# An antibody Fv against a Eubacteriales helix-turn-helix regulator

A helical glutamate, met by both antibody chains, was the most distinctive residue of this site on a helix-turn-helix transcriptional regulator from Eubacteriales. All structures and outcomes described here were computed predictions, not experimental measurements.

Target sequence: MKSIKILRMERNLKQTDLAEKLGISQGAVSYWESDGAFPPSRFLPKLASIFGCTIDELFEGESLHETGA

Starting Fv: VH: QVQLVQSGAEVKKPGASVKVSCKASGYTVTNYAMNWVRQAPGQGLEWMGLIVFNDGYTNYAQKLQGRVTMTTDTSTSTAYMELRSLRSDDTAVYYCARRGRGFTFYYWGQGTLVTVSS VL: DIQMTQSPSSLSASVGDRVTITCKASQNNPLAMGWYQQKPGKAPKRLIYSATTLDSGVPSRFSGSGSGTEFTLTISNLQPEDFATYYCQQLGPGQYTFGQGTKLEIK

Structure prediction before any mutation:
Amino acid sequence: MKSIKILRMERNLKQTDLAEKLGISQGAVSYWESDGAFPPSRFLPKLASIFGCTIDELFEGESLHETGA
Amino acid sequence: QVQLVQSGAEVKKPGASVKVSCKASGYTVTNYAMNWVRQAPGQGLEWMGLIVFNDGYTNYAQKLQGRVTMTTDTSTSTAYMELRSLRSDDTAVYYCARRGRGFTFYYWGQGTLVTVSS
Amino acid sequence: DIQMTQSPSSLSASVGDRVTITCKASQNNPLAMGWYQQKPGKAPKRLIYSATTLDSGVPSRFSGSGSGTEFTLTISNLQPEDFATYYCQQLGPGQYTFGQGTKLEIK
């Protein structure tokens, strides 16, 4: 899920910083940021809250092709 | 229909401060950051920083650290950018911008010309 | 520091030509790669996001490509309305960065 990397970097967070906020390992964050990987669904609301975005925005660029809005 | 409407042009003297507003409509502001980008006459685009409405998190361009303050008022859906200790090379058009798909800036305000002259 | 080096700084071309504008990131794996068109007195308009995806309503003669540290905007079958300045953008650690711009002049 590439959006996690983008949004983490926008907030100037290291993978270790995000892992600490989520109570998981850095390796799990690294895996979630890779192509075709997804976090468990229970983490999606917390990720959206940490980043200040919508859950829909987390799925940007996965298998949904929409307008540039 | 997302709209970003900025405050009017300003003329300032060196050493003064300027505060530009950006009123957002057509979306839930607490779901997004507001970015600020400036452009000096005849020059390129320079990212200044961002503020996130939901928690007030700010991230400023390193060049502007110490001179810039970004704030929000969620009740009015308005973001503010204040630049202090103005110099003549701060003369620019100041834009607010919101990301769209691809996390690049799809929505832009109309721009606010700030002229700094003695 | 994180920079986008855009080239050329200006170019002139004729209607119908194919032109290419290049941006190089100073770091590996730049993110949020985009291309903007700006006409005098107007805010920038996004053309391309995620390096290769055209915005709705952007003519198909515009295309984006590239990977790693090098990204290109190609305009095929150049039209008079394509006279503008073009900027690339990326996201690095904690900072958005624009290229210096390419002024495209139609002969």

Numbering is sequential along each chain. Binder residues are marked VH or VL, and unmarked residues belong to the target.

At the start, that glutamate, Glu10, formed a salt bridge with VH Arg99 and a hydrogen bond with VL Tyr96. CDR-H2 gathered around neighbouring Arg11, the VL loops covered Lys5, Ile6 and Met9, and VH Phe103 lay against Ser3, Ile6, Leu7, Glu57 and Glu60. This design served as the first lead.

## VL S50G

The CDR-L2 replacement VL S50G left predicted affinity essentially unchanged. Neither serine nor glycine made a lasting contact with the target, so removing the side chain probably cost the interface little. The serine was kept.

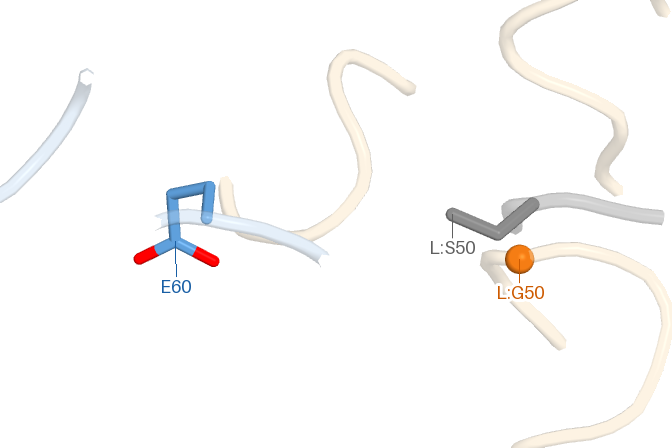
VL S50G with target Glu60, showing the old side chain in gray, the new residue in orange and the target in blue. These views use one predicted model apiece and draw its polar contacts as dashes; some don't hold up in repeat predictions, and the text doesn't count them.

## VH F103N and VL L91P

Predicted affinity decreased sharply when VH F103N was paired with VL L91P. Both original CDR3 side chains had rested on Ile6, and the candidate could not be placed reliably on the target. Polar asparagine is a poor substitute for a phenyl ring against aliphatic residues, and proline may have distorted CDR-L3, but their effects could not be separated.

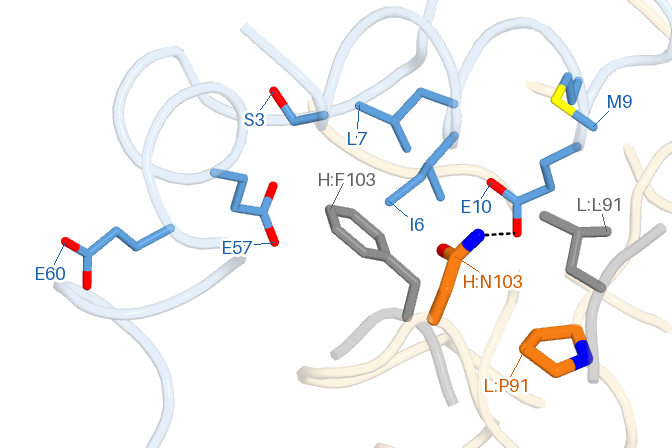
VH F103N and VL L91P with target residues including Ile6, Leu7 and Glu10.

## VH Y107G and VL Y96F

Combining VH Y107G with VL Y96F decreased predicted affinity. VL Tyr96 in CDR-L3 had hydrogen-bonded to Glu10, and phenylalanine lacks the necessary hydroxyl. VH Tyr107 had no consistent target contact, though glycine there could have loosened CDR-H3. With no dependable model of the new complex, either explanation remained possible.

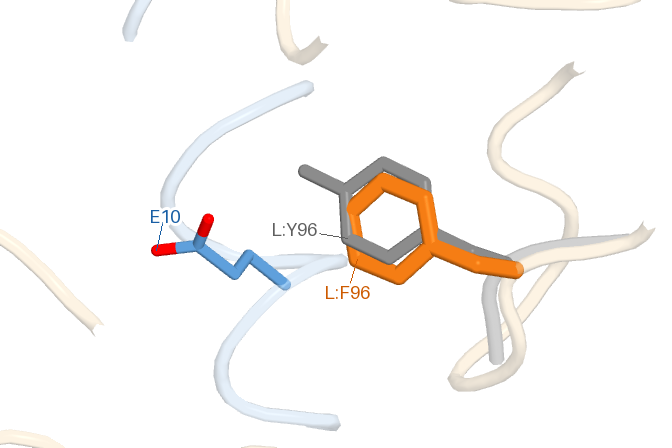
VL Y96F with target Glu10.

## VH Y32R and VL G94T

The candidate carrying VH Y32R and VL G94T showed a decrease in predicted affinity. The new CDR-H1 arginine lay against Glu57 and formed a salt bridge with Glu60, while the CDR-L3 threonine only grazed Met9 and Asn12. Gone were the main-chain hydrogen bonds from VH Tyr32 to Gly52 and from VL Gly94 to Met9. VH Asn31 also left Thr54, and VH Arg101 and VH Gly102 released Glu60. The added charge pair apparently could not repay these losses.

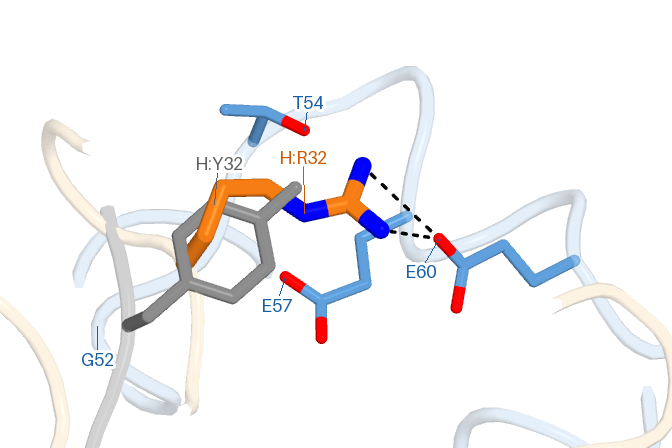
VH Y32R with target Gly52, Thr54, Glu57 and Glu60.

## VH G100S and VH F103T

Within CDR-H3, VH G100S and VH F103T together decreased predicted affinity. Threonine reached only Ile6 out of the broad patch that phenylalanine had covered. The serine brushed Glu60, and VH Arg101 gained a hydrogen bond from its backbone to that residue. Lost nonpolar coverage seemed the likelier cause, although the serine was never tested alone.

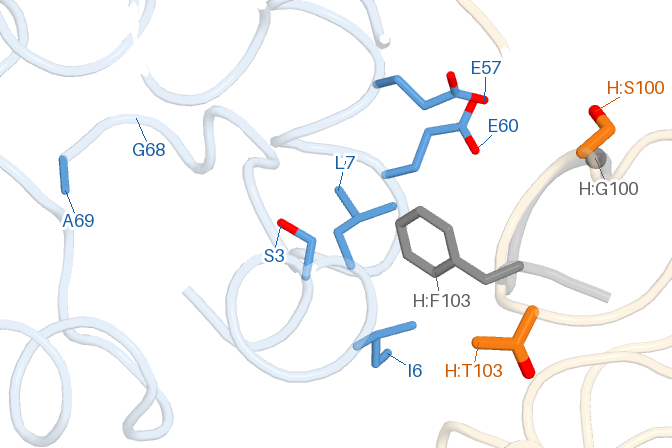
VH G100S and VH F103T with target residues including Ile6, Leu7 and Glu60.

## VL G94A and VL Y96D

With VL G94A and VL Y96D in CDR-L3, predicted affinity decreased steeply. The original residues had hydrogen-bonded to the Met9 backbone and to Glu10, respectively, and no trustworthy arrangement emerged for their replacements. Aspartate would have brought negative charge toward Glu10, while even alanine's methyl group might have disturbed the close backbone approach to Met9.

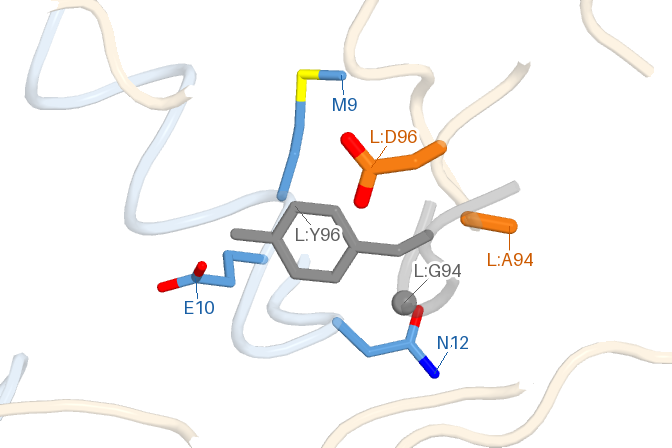
VL G94A and VL Y96D with target Met9, Glu10 and Asn12.

## VH Y57W and VH R99F

VH Y57W with VH R99F produced a large decrease in predicted affinity. VH Arg99 in CDR-H3 had bridged Glu10 and Glu57, while VH Tyr57 in CDR-H2 had lain along Arg11 and bonded to its backbone. The new complex was too uncertain to interpret. Phenylalanine would have deprived both glutamates of a positive partner, though the bulkier tryptophan may also have contributed.

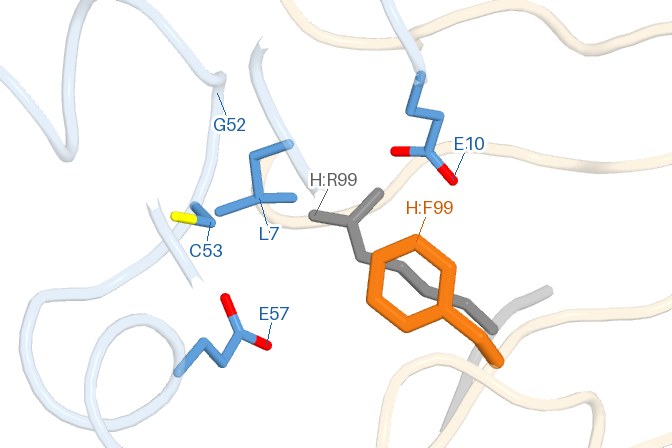
VH R99F with target residues including Leu7, Glu10 and Glu57.

## VH N31D and VH Y57L

Together, VH N31D and VH Y57L increased predicted affinity, and this candidate became the current lead. In CDR-H1, aspartate touched Thr54 as asparagine had. Leucine stayed against Arg11 but gave up tyrosine's hydrogen bond to its backbone. VH Asn59 gained contact with Arg11, while VH Asp55 lost its salt bridge there. These contacts did not readily explain the gain, and neither replacement could be credited alone.

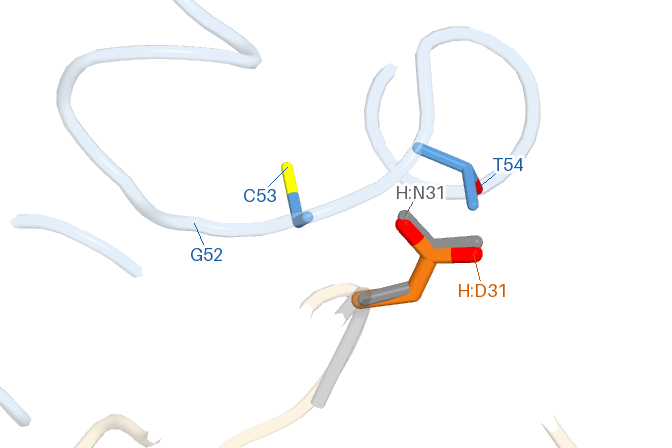
VH N31D with target Gly52, Cys53 and Thr54.

## VH V52N

Predicted affinity held about level with VH V52N, so the current lead stood. Valine in CDR-H2 had leaned on Arg11, whereas asparagine hydrogen-bonded to it. A nonpolar contact seemed to have been traded for a polar one of similar worth.

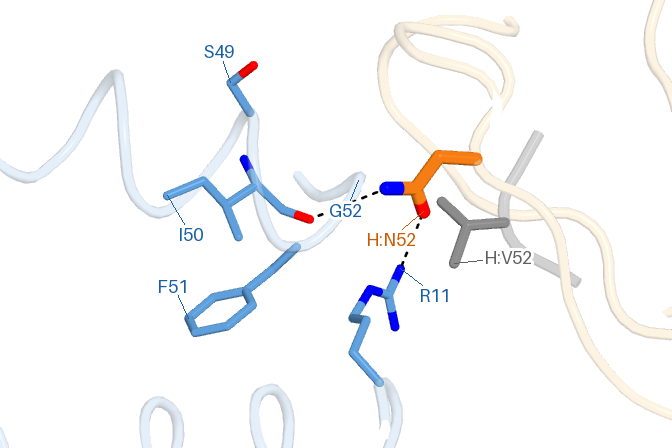
VH V52N with target residues including Arg11, Ser49 and Phe51.

## VH F103L

On its own, VH F103L decreased predicted affinity. In the current lead the ring had covered Ser3, Ile6, Leu7 and Glu60, but leucine met only Leu7. The Fv shifted, separating VH Asn59 from Arg11, VH Arg101 from Glu60 and VL Leu31 from Met9. Hydrophobicity alone appeared insufficient. The patch probably needed the ring's breadth, a reading consistent with the earlier asparagine and threonine candidates.

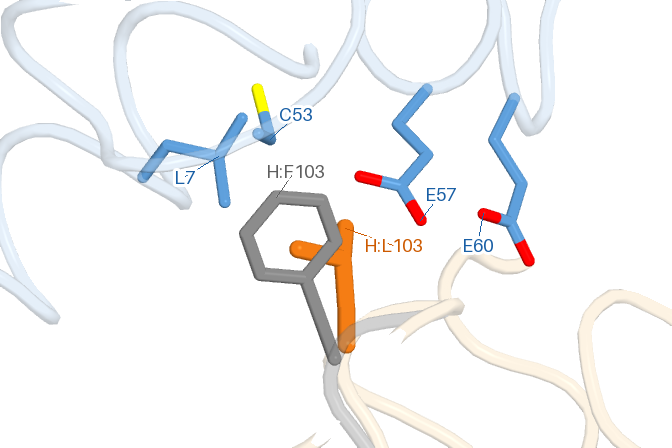
VH F103L, with the old binder overlaid on the new pose, beside target Leu7, Cys53, Glu57 and Glu60.

## VH V52F

VH V52F brought an increase in predicted affinity and joined VH N31D and VH Y57L in the current lead. Where valine had touched only Arg11, phenylalanine spanned Glu10 as well. VH Asn54 gained a hydrogen bond to Arg11, and VH Asp55 recovered its salt bridge. In exchange, VH Leu50 left Glu10, and VH Leu57 and VH Asn59 no longer rested on Arg11. The ring plausibly covered the two long target side chains better than valine or asparagine could, while positioning Arg11 for its polar partners.

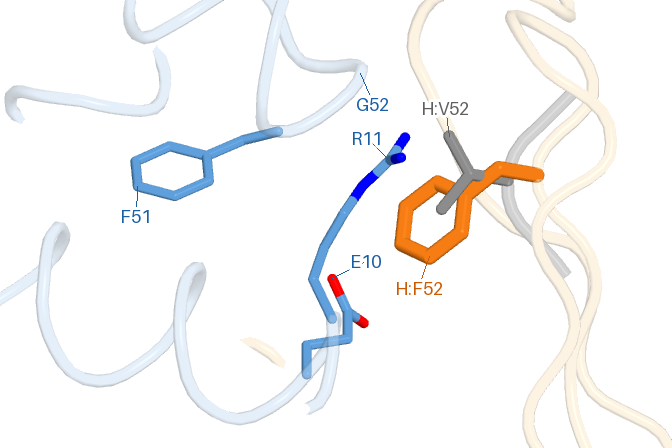
VH V52F with target Glu10, Arg11, Phe51 and Gly52.

## VH F52D and VH R99Y

Introducing VH F52D alongside VH R99Y greatly decreased predicted affinity. The pair removed both the ring over Glu10 and Arg11 and the cation between Glu10 and Glu57, and the Fv found no convincing placement. Adding an acid while removing a base probably suited this acidic surface badly. As in the earlier candidate lacking VH Arg99, a second replacement obscured the arginine's share.

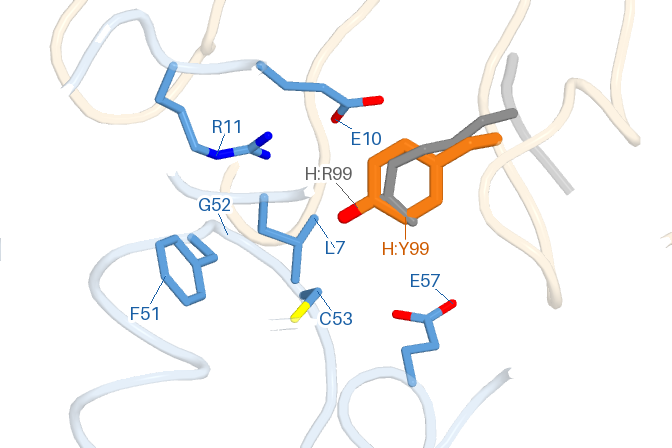
VH R99Y with target residues including Glu10, Arg11 and Glu57.

## VH G102K

After VH G102K in CDR-H3, predicted affinity decreased. Lysine kept glycine's backbone hydrogen bond to Glu60, lay against that residue, and added bonds to its main chain and to Ser63. However, the Fv moved. Although VH Leu57 regained Arg11, VH Phe52 lost Glu10 and VL Leu31 lost Lys5 and Met9. The local gains apparently came at the expense of the fit along the helix.

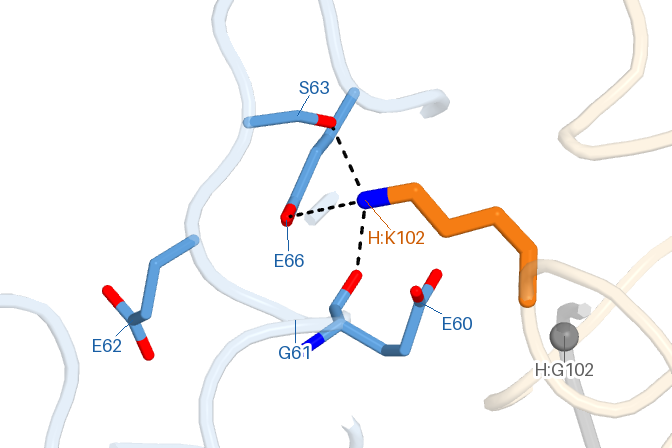
VH G102K with target residues including Glu60, Glu62 and Ser63.

## VH T30Q

VH T30Q made no appreciable difference to predicted affinity and was not carried forward. Threonine and glutamine each only skimmed Gly52, suggesting that this CDR-H1 position lay too far out for a longer polar side chain to help.

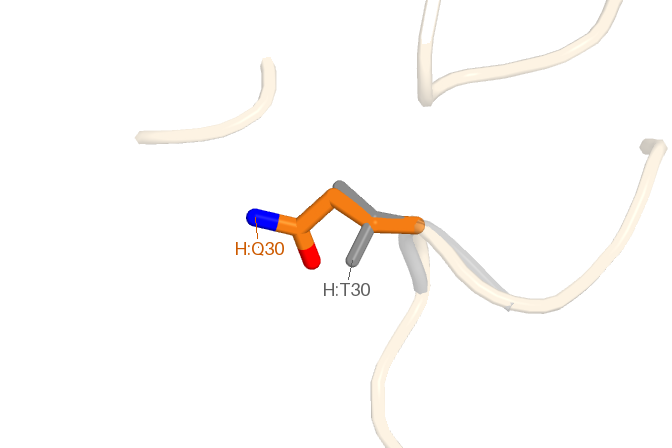
VH T30Q, with no target residue near enough to be drawn.

## VH N54A

Trimming a CDR-H2 side chain with VH N54A decreased predicted affinity. Asparagine had hydrogen-bonded to Arg11 and the Ser49 backbone, whereas alanine made no persistent contact. VH Phe52 also lost Glu10, VH Gly102 lost Glu60 and VL Leu31 lost Met9. New contacts from VH Leu50 to Glu10, VH Leu57 to Arg11 and VH Asn59 to Asn12 did not appear to compensate, suggesting that the amide had helped to seat the loop.

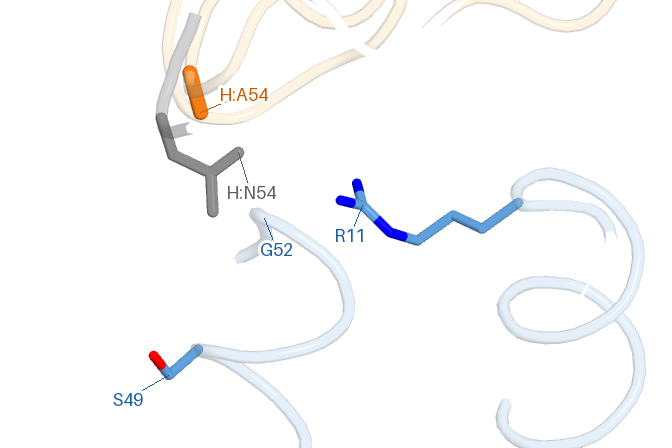
VH N54A with target Arg11, Ser49 and Gly52.

## The design with VH N31D, VH V52F and VH Y57L

The best design overall carried these three replacements and an unchanged VL. Its predicted affinity was far higher than that of the starting Fv, and its interface was modelled with confidence.

Final Fv: VH: QVQLVQSGAEVKKPGASVKVSCKASGYTVTDYAMNWVRQAPGQGLEWMGLIFFNDGLTNYAQKLQGRVTMTTDTSTSTAYMELRSLRSDDTAVYYCARRGRGFTFYYWGQGTLVTVSS VL: DIQMTQSPSSLSASVGDRVTITCKASQNNPLAMGWYQQKPGKAPKRLIYSATTLDSGVPSRFSGSGSGTEFTLTISNLQPEDFATYYCQQLGPGQYTFGQGTKLEIK

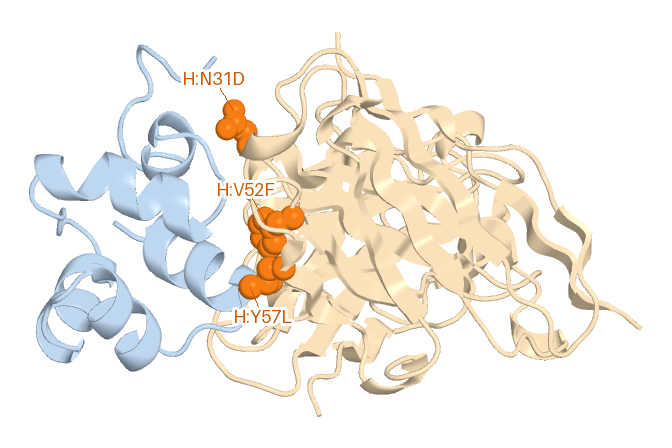
The whole final complex, with the target in pale blue, the binder in pale orange and the side chains changed by VH N31D, VH V52F and VH Y57L as orange spheres.

## What the target wanted from a binder

The predictions favored a close fit along the helix bearing Ile6 through Arg11. Its Glu10 was best served by a cation, VH Arg99, shared with Glu57, and a hydroxyl donor, VL Tyr96, although both were tested only in paired replacements. Single replacements gave firmer support to aromatic VH Phe103 over Ile6 and Leu7, aromatic VH Phe52 across Glu10 and Arg11, and the VH Asn54 amide between Arg11 and Ser49. VH Asp31 and VH Leu57 were favored as a pair.

Glycine was preferred where the binder's backbone met the target, at VH Gly102 and, less certainly, VL Gly94. The predictions argued against shrinking the aromatic contacts, stripping polar partners from Glu10 or placing acids near it, and adding long cationic side chains around Glu60 at the cost of existing contacts.